A protein surface that mixes oily side chains with charged ones poses a double problem: a binder must cover the hydrocarbon closely while compensating any polar group it takes out of water. The Hpt domain-containing protein of Oscillibacter sp. offered such a surface, largely helical, with leucines lying among arginines and acidic residues. The binder was a nanobody of 123 residues. All structures and binding outcomes described here were computed, and none came from measurement.

Target sequence: MTLDQFYRAVGGTAAEAAPRLGGADHALRFLRLFPLDDSFPQLSEALGRGDVQTAFRAAHTLKGVAANLGLERLRALASDMTECLRRGDLSGAQARLAETETAYRRVLAALEELK

Starting nanobody: QVQLVETGGGLVQAGGSLRLSCVASGGGYRITAMGWFRQAPGKERDFVAGIDWDSGSAYYQDSVKGRFTISRDNAKNTVYLQMNSLKPEDTAVYYCKAFVIPRSDPSIYARVWGRGTLVTVSS

In silico complex, binder last:
């Protein structure tokens, strides 16, 4: 799988990532380490226990990481959850978790094919 | 169950060097990536460096580029962090982290942390 095929599969663009990370080669190196990011599992766990403050920080971090990597689909979903949690809308964030997890898992699966 | 154990921390003068090691033990998992994070007292845990396990491609936080080098030894399931030109602001507990996938079910994954090793850099 090429880098262009990867971004099409996950709903993003390399063009948005490369300038922020100092070029396509740097973007690829950072992208391959995305599995080390805890933001999504922290978000999922915090939502499961109703911890709005922790969930907000996790969603906000996930949004930032996804933006830096050009993962536009995941960024948009994380952004929606962040805004729910900013206003204390736990139910709104919980309602979005399944779709966000699907997008997140798609990134992890596509990274295995990029190697 | 995968367990990570860091070694190599200690007290060092500014400008000095340390080499951290982290050994992953346990069976039934494939390591896909490892990295180093650090936590200064009262601060959040911050990314330092990461390495893709298969390719060996490395990525560094800007504040450590040129001073720190991450490497791995696939045969020993070990990741290293060579820290040169150490500064007082590098003082932190350094944590090893791994992303692993069970060999029997690649749809399952885990993130594992080590217990940490303290690095103190004095002026």
């Amino acid at each position: 799988m090429t880098l262009d095929q990867f971004y099409r599969a996950v709903g993003g663009t390399a063009a948005e990532a490369a300038p922020r990370l100092g070029g396509a080669d740097h973007a690829l190196r950072f992208l391959r380490l995305f599995p080390l990011d805890d933001s999504f599992p922290q978000l999922s766990e915090a939502l499961g226990r109703g911890d709005v403050q922790t969930a907000f920080r996790a969603a906000h971090t996930l949004k930032g990481v996804a933006a830096n990597l050009g993962l536009e689909r995941l960024r948009a979903l994380a952004s929606d959850m962040t805004e729910c949690l900013r206003r204390g809308d736990l139910s709104g964030a919980q309602a979005r978790l399944a779709e966000t997890e699907t997008a997140y898992r798609r990134v992890l699966a596509a990274l295995e094919e990029l190697k | 169950q995968v367990q990570l154990v860091e070694t190599g921390g200690g007290l060092v003068q500014a400008g000095g060097s340390l080499r951290l090691s982290c050994v992953a033990s346990g069976g039934g998992y494939r390591i896909t990536a490892m990295g180093w994070f650090r936590q200064a007292p009262g601060k959040e845990r911050d990314f330092v460096a990461g390495i893709d396990w298969d390719s060996g491609s490395a990525y560094y936080q800007d504040s450590v580029k040129g001073r720190f080098t991450i490497s791995r030894d696939n045969a020993k399931n070990t990741v290293y962090l060579q820290m040169n030109s150490l500064k007082p602001e590098d003082t932190a507990v350094y944590y090893c982290k791994a992303f692993v996938i069970p060999r029997s079910d690649p749809s399952i994954y885990a993130r594992v942390w080590g217990r940490g090793t303290l690095v103190t850099v004095s002026s």

Residues are numbered sequentially along each chain, without an antibody numbering scheme. Each round mutated the best design so far, called the baseline, and was judged against it.

For the binder carrying glycine 50 to methionine, predicted association was strongly disfavored relative to the baseline. Gly50, in CDR2, had only grazed the target's Leu33, and the variant could not be placed on the target with confidence. There may have been no room for a long side chain.

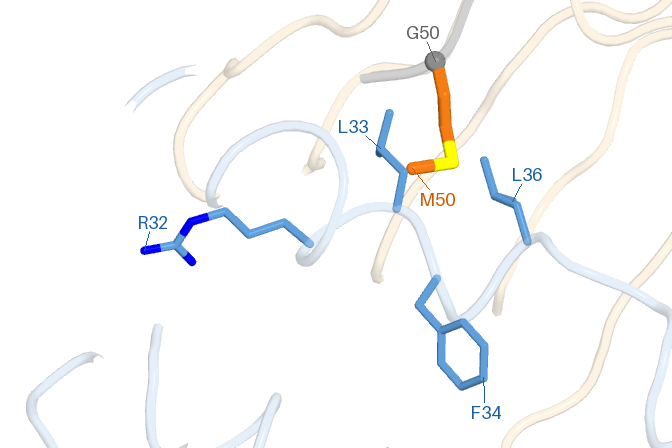
Glycine 50 to methionine is overlaid on the baseline pose near target Arg32, Leu33, Phe34 and Leu36, with the old residue gray, the new orange and the target blue. Only one of the repeated predictions is pictured each time, with dashes for its possible hydrogen bonds; only those that persist from model to model count as bonds in the text.

Together, aspartate 54 to tyrosine and arginine 111 to serine pushed predicted binding far downward, leaving no reliable pose. Asp54 in CDR2 had merely brushed target Lys115. Arg111 in CDR3, however, had hydrogen-bonded to the target's Tyr104 and the backbone of Pro35 and Asp37, paired with Asp38 and rested on Pro41. Serine's short reach was the likelier cause, though the mutations were not separated.

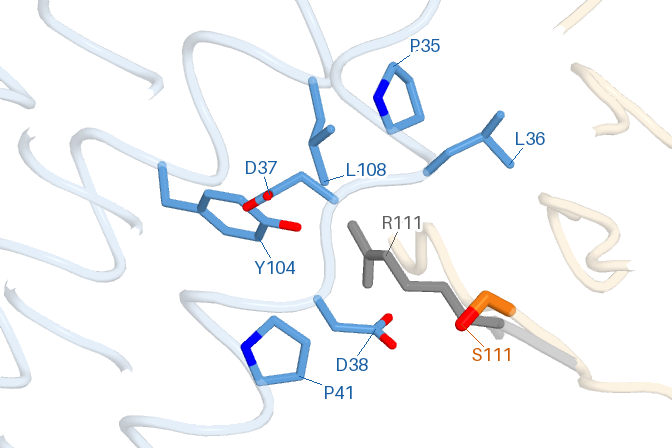
Arginine 111 to serine is overlaid on the baseline pose near target Pro35, Asp37, Asp38, Pro41 and Tyr104.

As for serine 107 to asparagine, the binder was predicted to bind about as well as before. A glancing contact between this CDR3 residue and target Arg105 became a backbone hydrogen bond, apparently worth little, and the baseline stood.

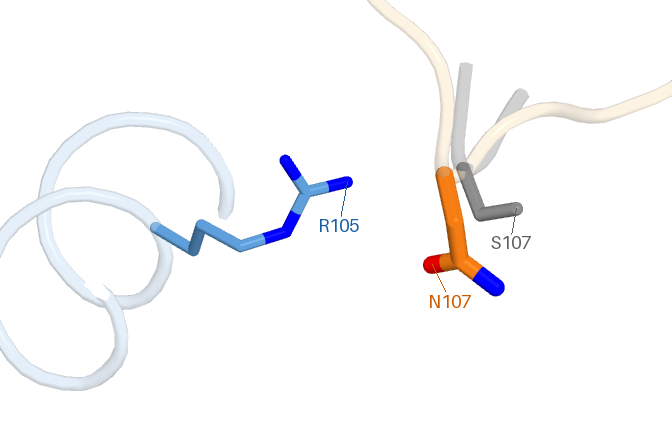
Serine 107 to asparagine is shown with target Arg105.

The variant with tyrosine 59 to serine and tyrosine 109 to leucine was a far weaker predicted binder than the baseline. Tyr59 in CDR2 had lain against target Arg29, Phe30 and Leu33, and Tyr109 in CDR3 against Leu108. No dependable complex emerged, perhaps because shrinking both rings sacrificed too much nonpolar contact.

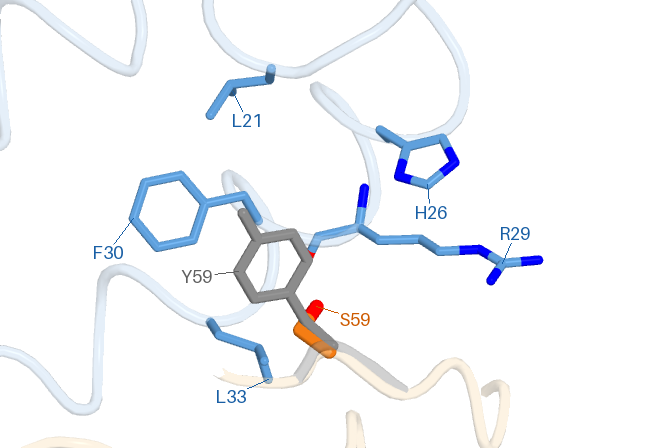
Tyrosine 59 to serine is overlaid on the baseline pose near target Arg29, Phe30 and Leu33.

Where arginine 111 was changed to phenylalanine, predicted affinity fell steeply, and the binding mode became uncertain. A phenyl ring could supply neither the hydrogen bonds nor the salt bridge to target Asp38, suggesting that bulk alone was insufficient here.

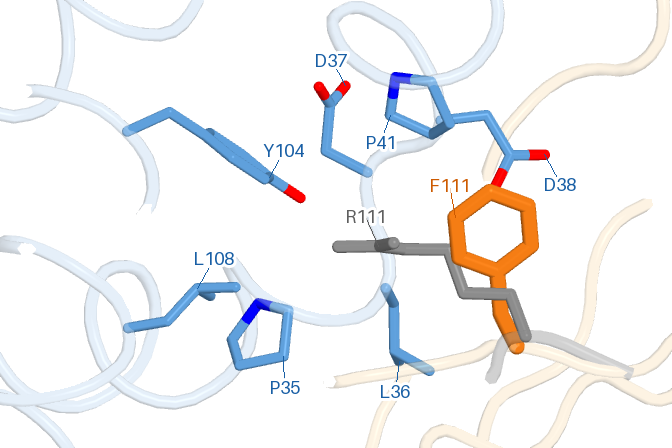
Arginine 111 to phenylalanine is overlaid on the baseline pose near target Asp38, Pro41 and Tyr104.

With isoleucine 51 to asparagine and serine 107 to arginine, modelled association was heavily disfavored. The original residues had scarcely met target Leu33 and Arg105, respectively, and the variant had no credible pose. A polar residue at 51 might have unsettled CDR2, or the new arginine might have repelled Arg105.

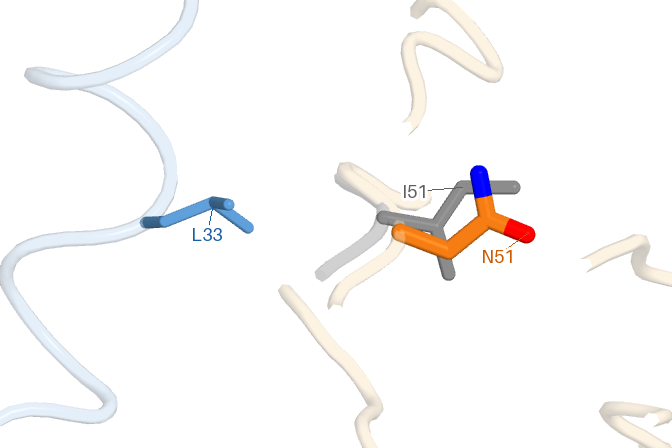
Isoleucine 51 to asparagine is shown with target Leu33.

Threonine 32 to arginine, combined with tyrosine 59 to isoleucine, pushed predicted binding upward. Thr32 in CDR1 had hardly reached target Glu112 and Lys115. The new arginine formed a salt bridge with Glu112, lay against Pro35 and hydrogen-bonded to the backbone of the target's own Arg32. Ile59 kept target Phe30 and Leu33 covered but gave up Arg29. Elsewhere, binder Lys97 lost its packing against target Leu36, and binder Arg111 its bond to Asp37. The added ion pair plausibly helped, although neither mutation could be credited alone. Both entered the baseline.

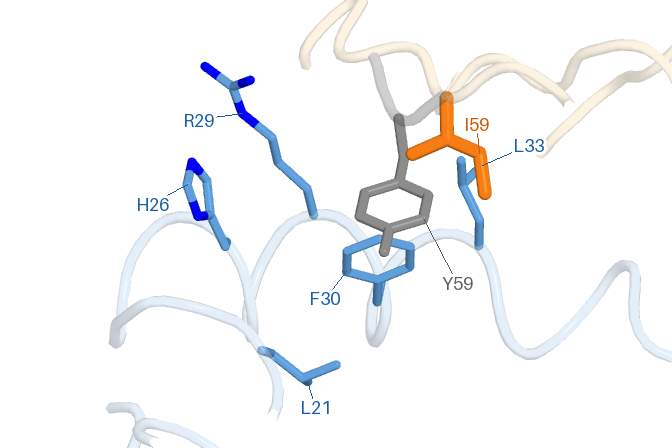
Tyrosine 59 to isoleucine is shown with target Arg29, Phe30 and Leu33.

As for arginine 32 to aspartate, the binder ended up much worse in predicted binding, without a trustworthy pose. The mutation removed the partner of target Glu112 and put a like charge in its place, so repulsion probably compounded the loss of reach.

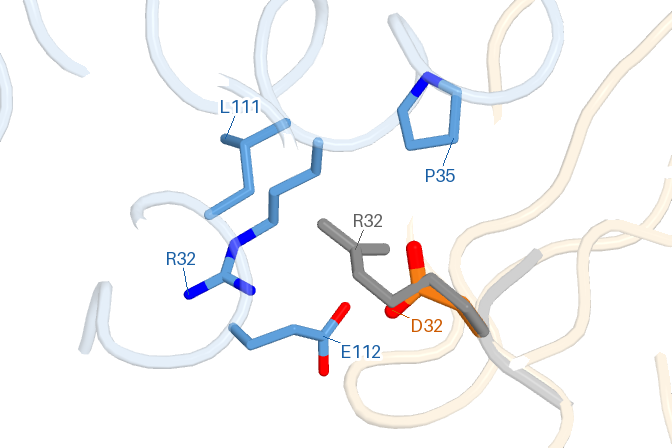
Binder arginine 32 to aspartate is overlaid on the baseline pose near target Arg32, Pro35 and Glu112.

The alanine 33 to valine variant was a far stronger predicted binder and became the baseline. This CDR1 alanine had touched only target Leu36, whereas valine reached Leu33 and Pro35 as well, probably filling spare hydrophobic space. Binder Lys97 and Arg111 recovered their lost contacts. Binder Arg32 released target Pro35 and the backbone of target Arg32, settling instead along Glu112.

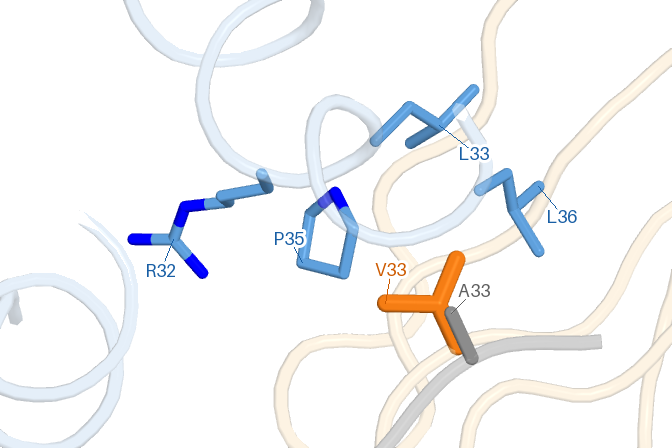
Alanine 33 to valine is shown with target Arg32, Leu33, Pro35 and Leu36.

Where glycine 35 to tyrosine and serine 55 to tryptophan were made, computed affinity dropped sharply. These small residues had sat at the fringes of target Leu36 and Arg32, respectively. Either large ring could have caused crowding, but the model gave no firm placement from which to judge.

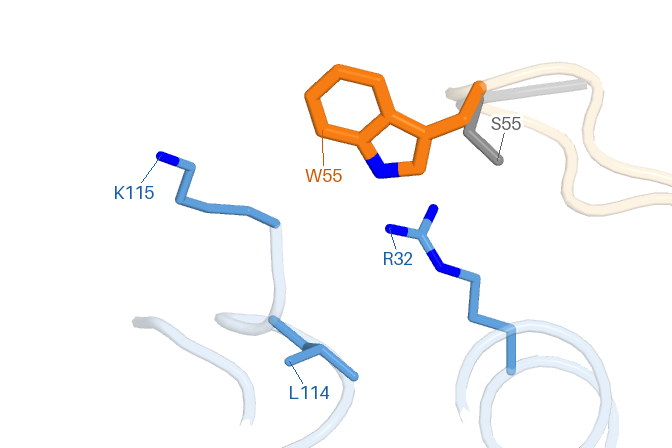
Serine 55 to tryptophan is overlaid on the baseline pose near target Arg32, Leu114 and Lys115.

For the binder carrying valine 33 to threonine and aspartate 52 to asparagine, predicted association was disfavored. Threonine retained target Leu33 and Leu36 and added a hydrogen bond to the backbone of target Arg32, but lost Pro35. In CDR2, Asn52 still leaned on that arginine without the salt bridge Asp52 had made in the baseline. The new bond apparently failed to repay the combined losses.

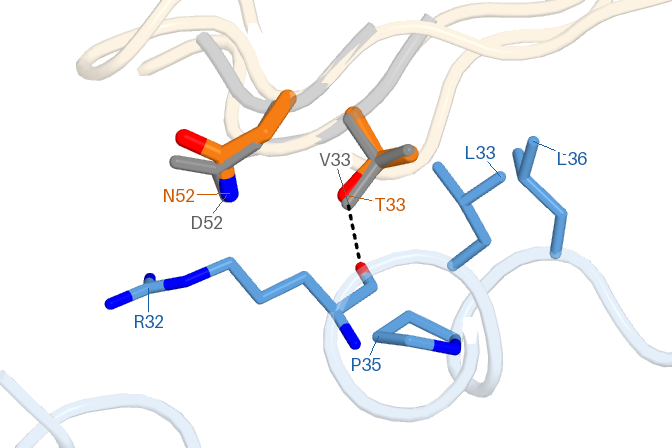
Valine 33 to threonine and aspartate 52 to asparagine are shown with target Arg32, Leu33, Pro35 and Leu36.

Serine 57 to glycine and valine 100 to glycine moved predicted binding upward, and both were carried forward. Ser57 in CDR2 had skimmed target Arg29, Val100 in CDR3 had held no lasting contact, and neither glycine engaged the target steadily. Binder Asp52 even lost its salt bridge, and binder Arg111 its bonds to the target backbone. The contacts did not explain the gain, though glycine's conformational freedom may have eased the loops.

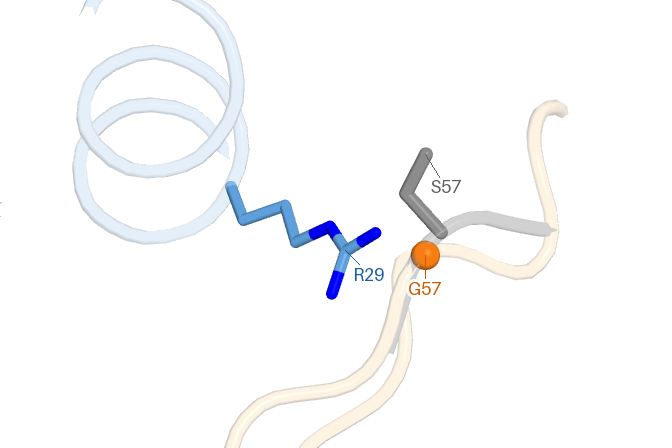
Serine 57 to glycine is shown with target Arg29.

As for arginine 111 to tyrosine, the binder was expected to bind far worse. Tyrosine preserved both the packing against target Pro41 and the hydrogen bond to Tyr104, so the contacts gave no explanation. Losing positive charge near target Asp37 and Asp38 was one possibility.

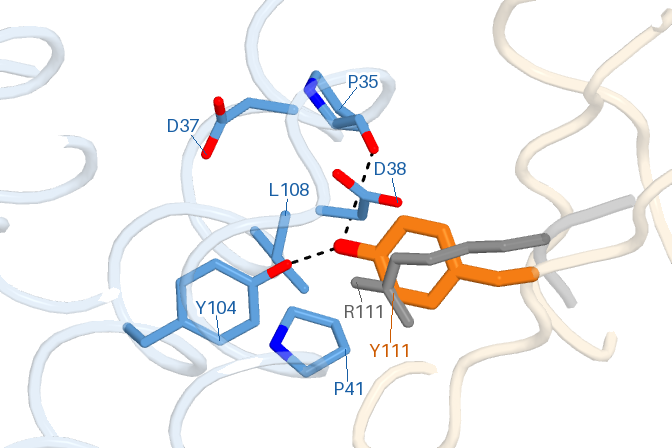
Arginine 111 to tyrosine is shown with target Asp37, Asp38, Pro41 and Tyr104.

The variant with arginine 30 to tyrosine and glycine 35 to lysine was a much weaker predicted binder, with no well-defined pose. In CDR1, it surrendered the salt bridge from Arg30 to target Glu112 and introduced a long, charged side chain near target Leu36. Either could have been costly.

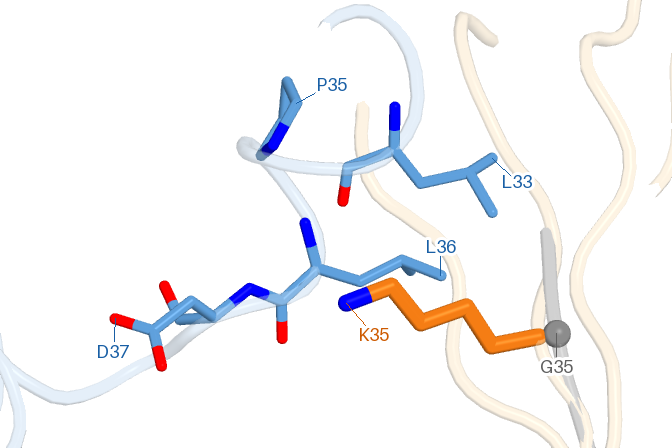
Glycine 35 to lysine is overlaid on the baseline pose near target Leu33, Pro35, Leu36 and Asp37.

Where arginine 111 became lysine, predicted affinity slid a long way. Yet lysine kept the bond to target Tyr104, bonded to the backbone of Pro35 and Asp37 and paired with Asp38. It lost the packing against Pro41, and a backbone hydrogen bond that binder Ser107 had by then formed with target Arg105 also disappeared. Since tyrosine had kept the packing and lysine the charge, the site seemed to prefer arginine's combination of charge and a broad, flat end.

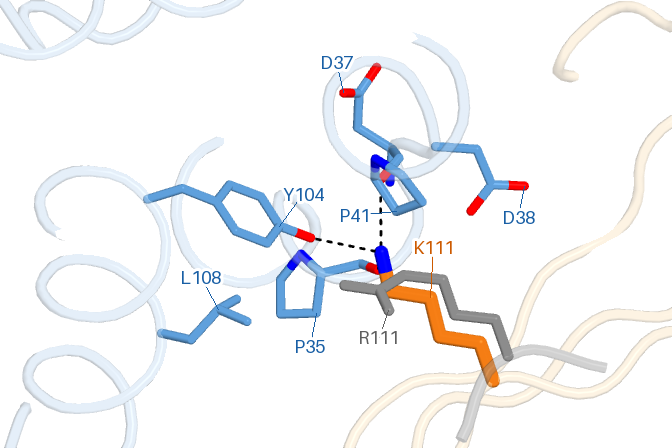
Arginine 111 to lysine is shown with target Pro35, Asp37, Asp38, Pro41 and Tyr104.

For the binder carrying aspartate 52 to glutamate and arginine 111 to lysine, computed association was again strongly disfavored. Glu52 lay against target Arg32 as aspartate had, while Lys111 repeated its previous gains and losses. The longer acid offered no rescue, and its own effect remained unknown.

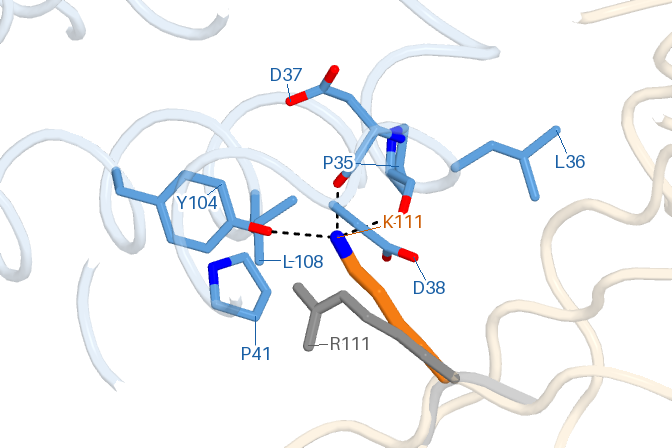
Arginine 111 to lysine is shown in the double mutant with target Pro35, Leu36, Asp38, Pro41 and Tyr104.

Glycine 35 to asparagine with serine 55 to isoleucine drove predicted binding far downward. Slight contacts with target Leu36 and Arg32 gave way to an unresolved pose. Every enlargement of binder Gly35 had now fared badly, suggesting tight space, but always alongside another mutation.

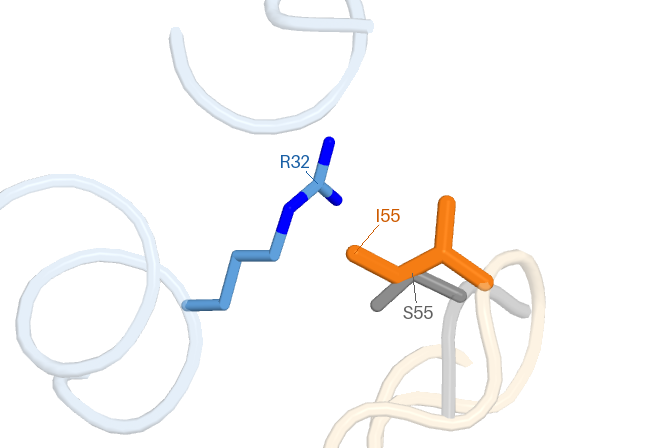
Serine 55 to isoleucine is overlaid on the baseline pose near target Arg32.

As for aspartate 52 to asparagine alone, the binder ended up far worse in predicted binding and could not be positioned reliably. Asp52 had rested against target Arg32 without a salt bridge in this baseline, but its charge may still have attracted that residue. The contacts did not reveal why the penalty exceeded that of the earlier pair containing this mutation.

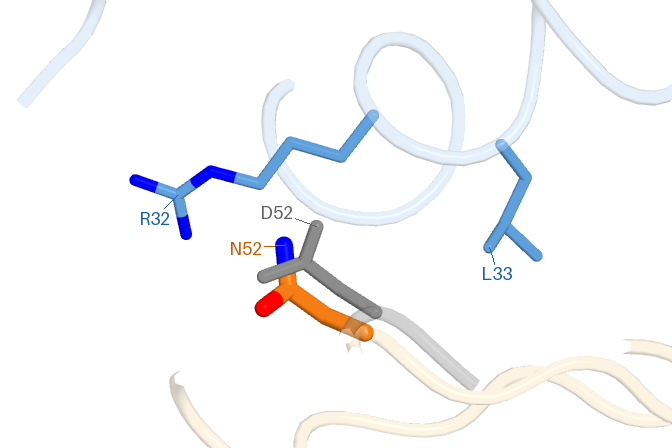
Aspartate 52 to asparagine is overlaid on the baseline pose near target Arg32 and Leu33.

The best design therefore carried threonine 32 to arginine, alanine 33 to valine, serine 57 to glycine, tyrosine 59 to isoleucine and valine 100 to glycine. It was predicted to bind far better than the starting nanobody, through a confidently modelled interface.

Final nanobody: QVQLVETGGGLVQAGGSLRLSCVASGGGYRIRVMGWFRQAPGKERDFVAGIDWDSGGAIYQDSVKGRFTISRDNAKNTVYLQMNSLKPEDTAVYYCKAFGIPRSDPSIYARVWGRGTLVTVSS

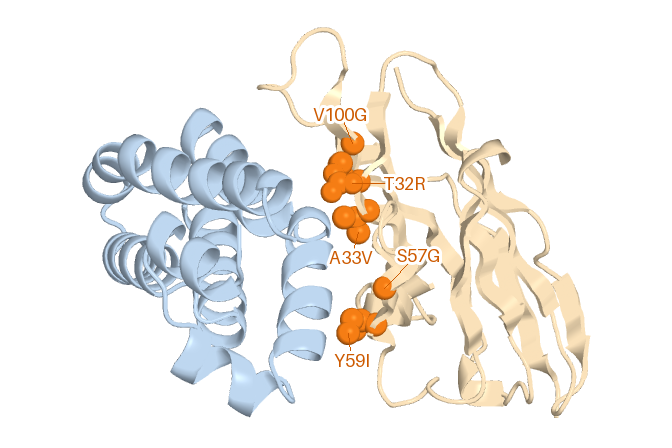
The whole final complex is shown with the target pale blue, the binder pale orange and side chains that differ from the start as orange spheres.

The predictions favored a closely fitted hydrophobic center flanked by complementary charges. Valine at binder position 33, the clearest single gain, covered target Leu33, Pro35 and Leu36. Binder Ile59 lay against target Arg29, Phe30 and Leu33, while binder Phe99 and Tyr109 covered Leu108. Around them, the favored design set Arg30, Arg32 and Ile101 against target Glu112, Lys97 against target Leu36 and Asp38, and Asp52 against target Arg32. At binder position 111, beside target Pro41 and Tyr104, arginine outperformed every replacement tried, even lysine.

The predictions argued against an acid at binder position 32, a neutral amide at 52 and methionine in place of Gly50. On the weaker evidence of paired mutations, they also discouraged enlarging Gly35 or Ser55, removing Arg30, and shrinking positions 59 and 109 together. Extra hydrogen bonds alone did not mark a better design: the predictions favored side chains that suited the local shape and charge together.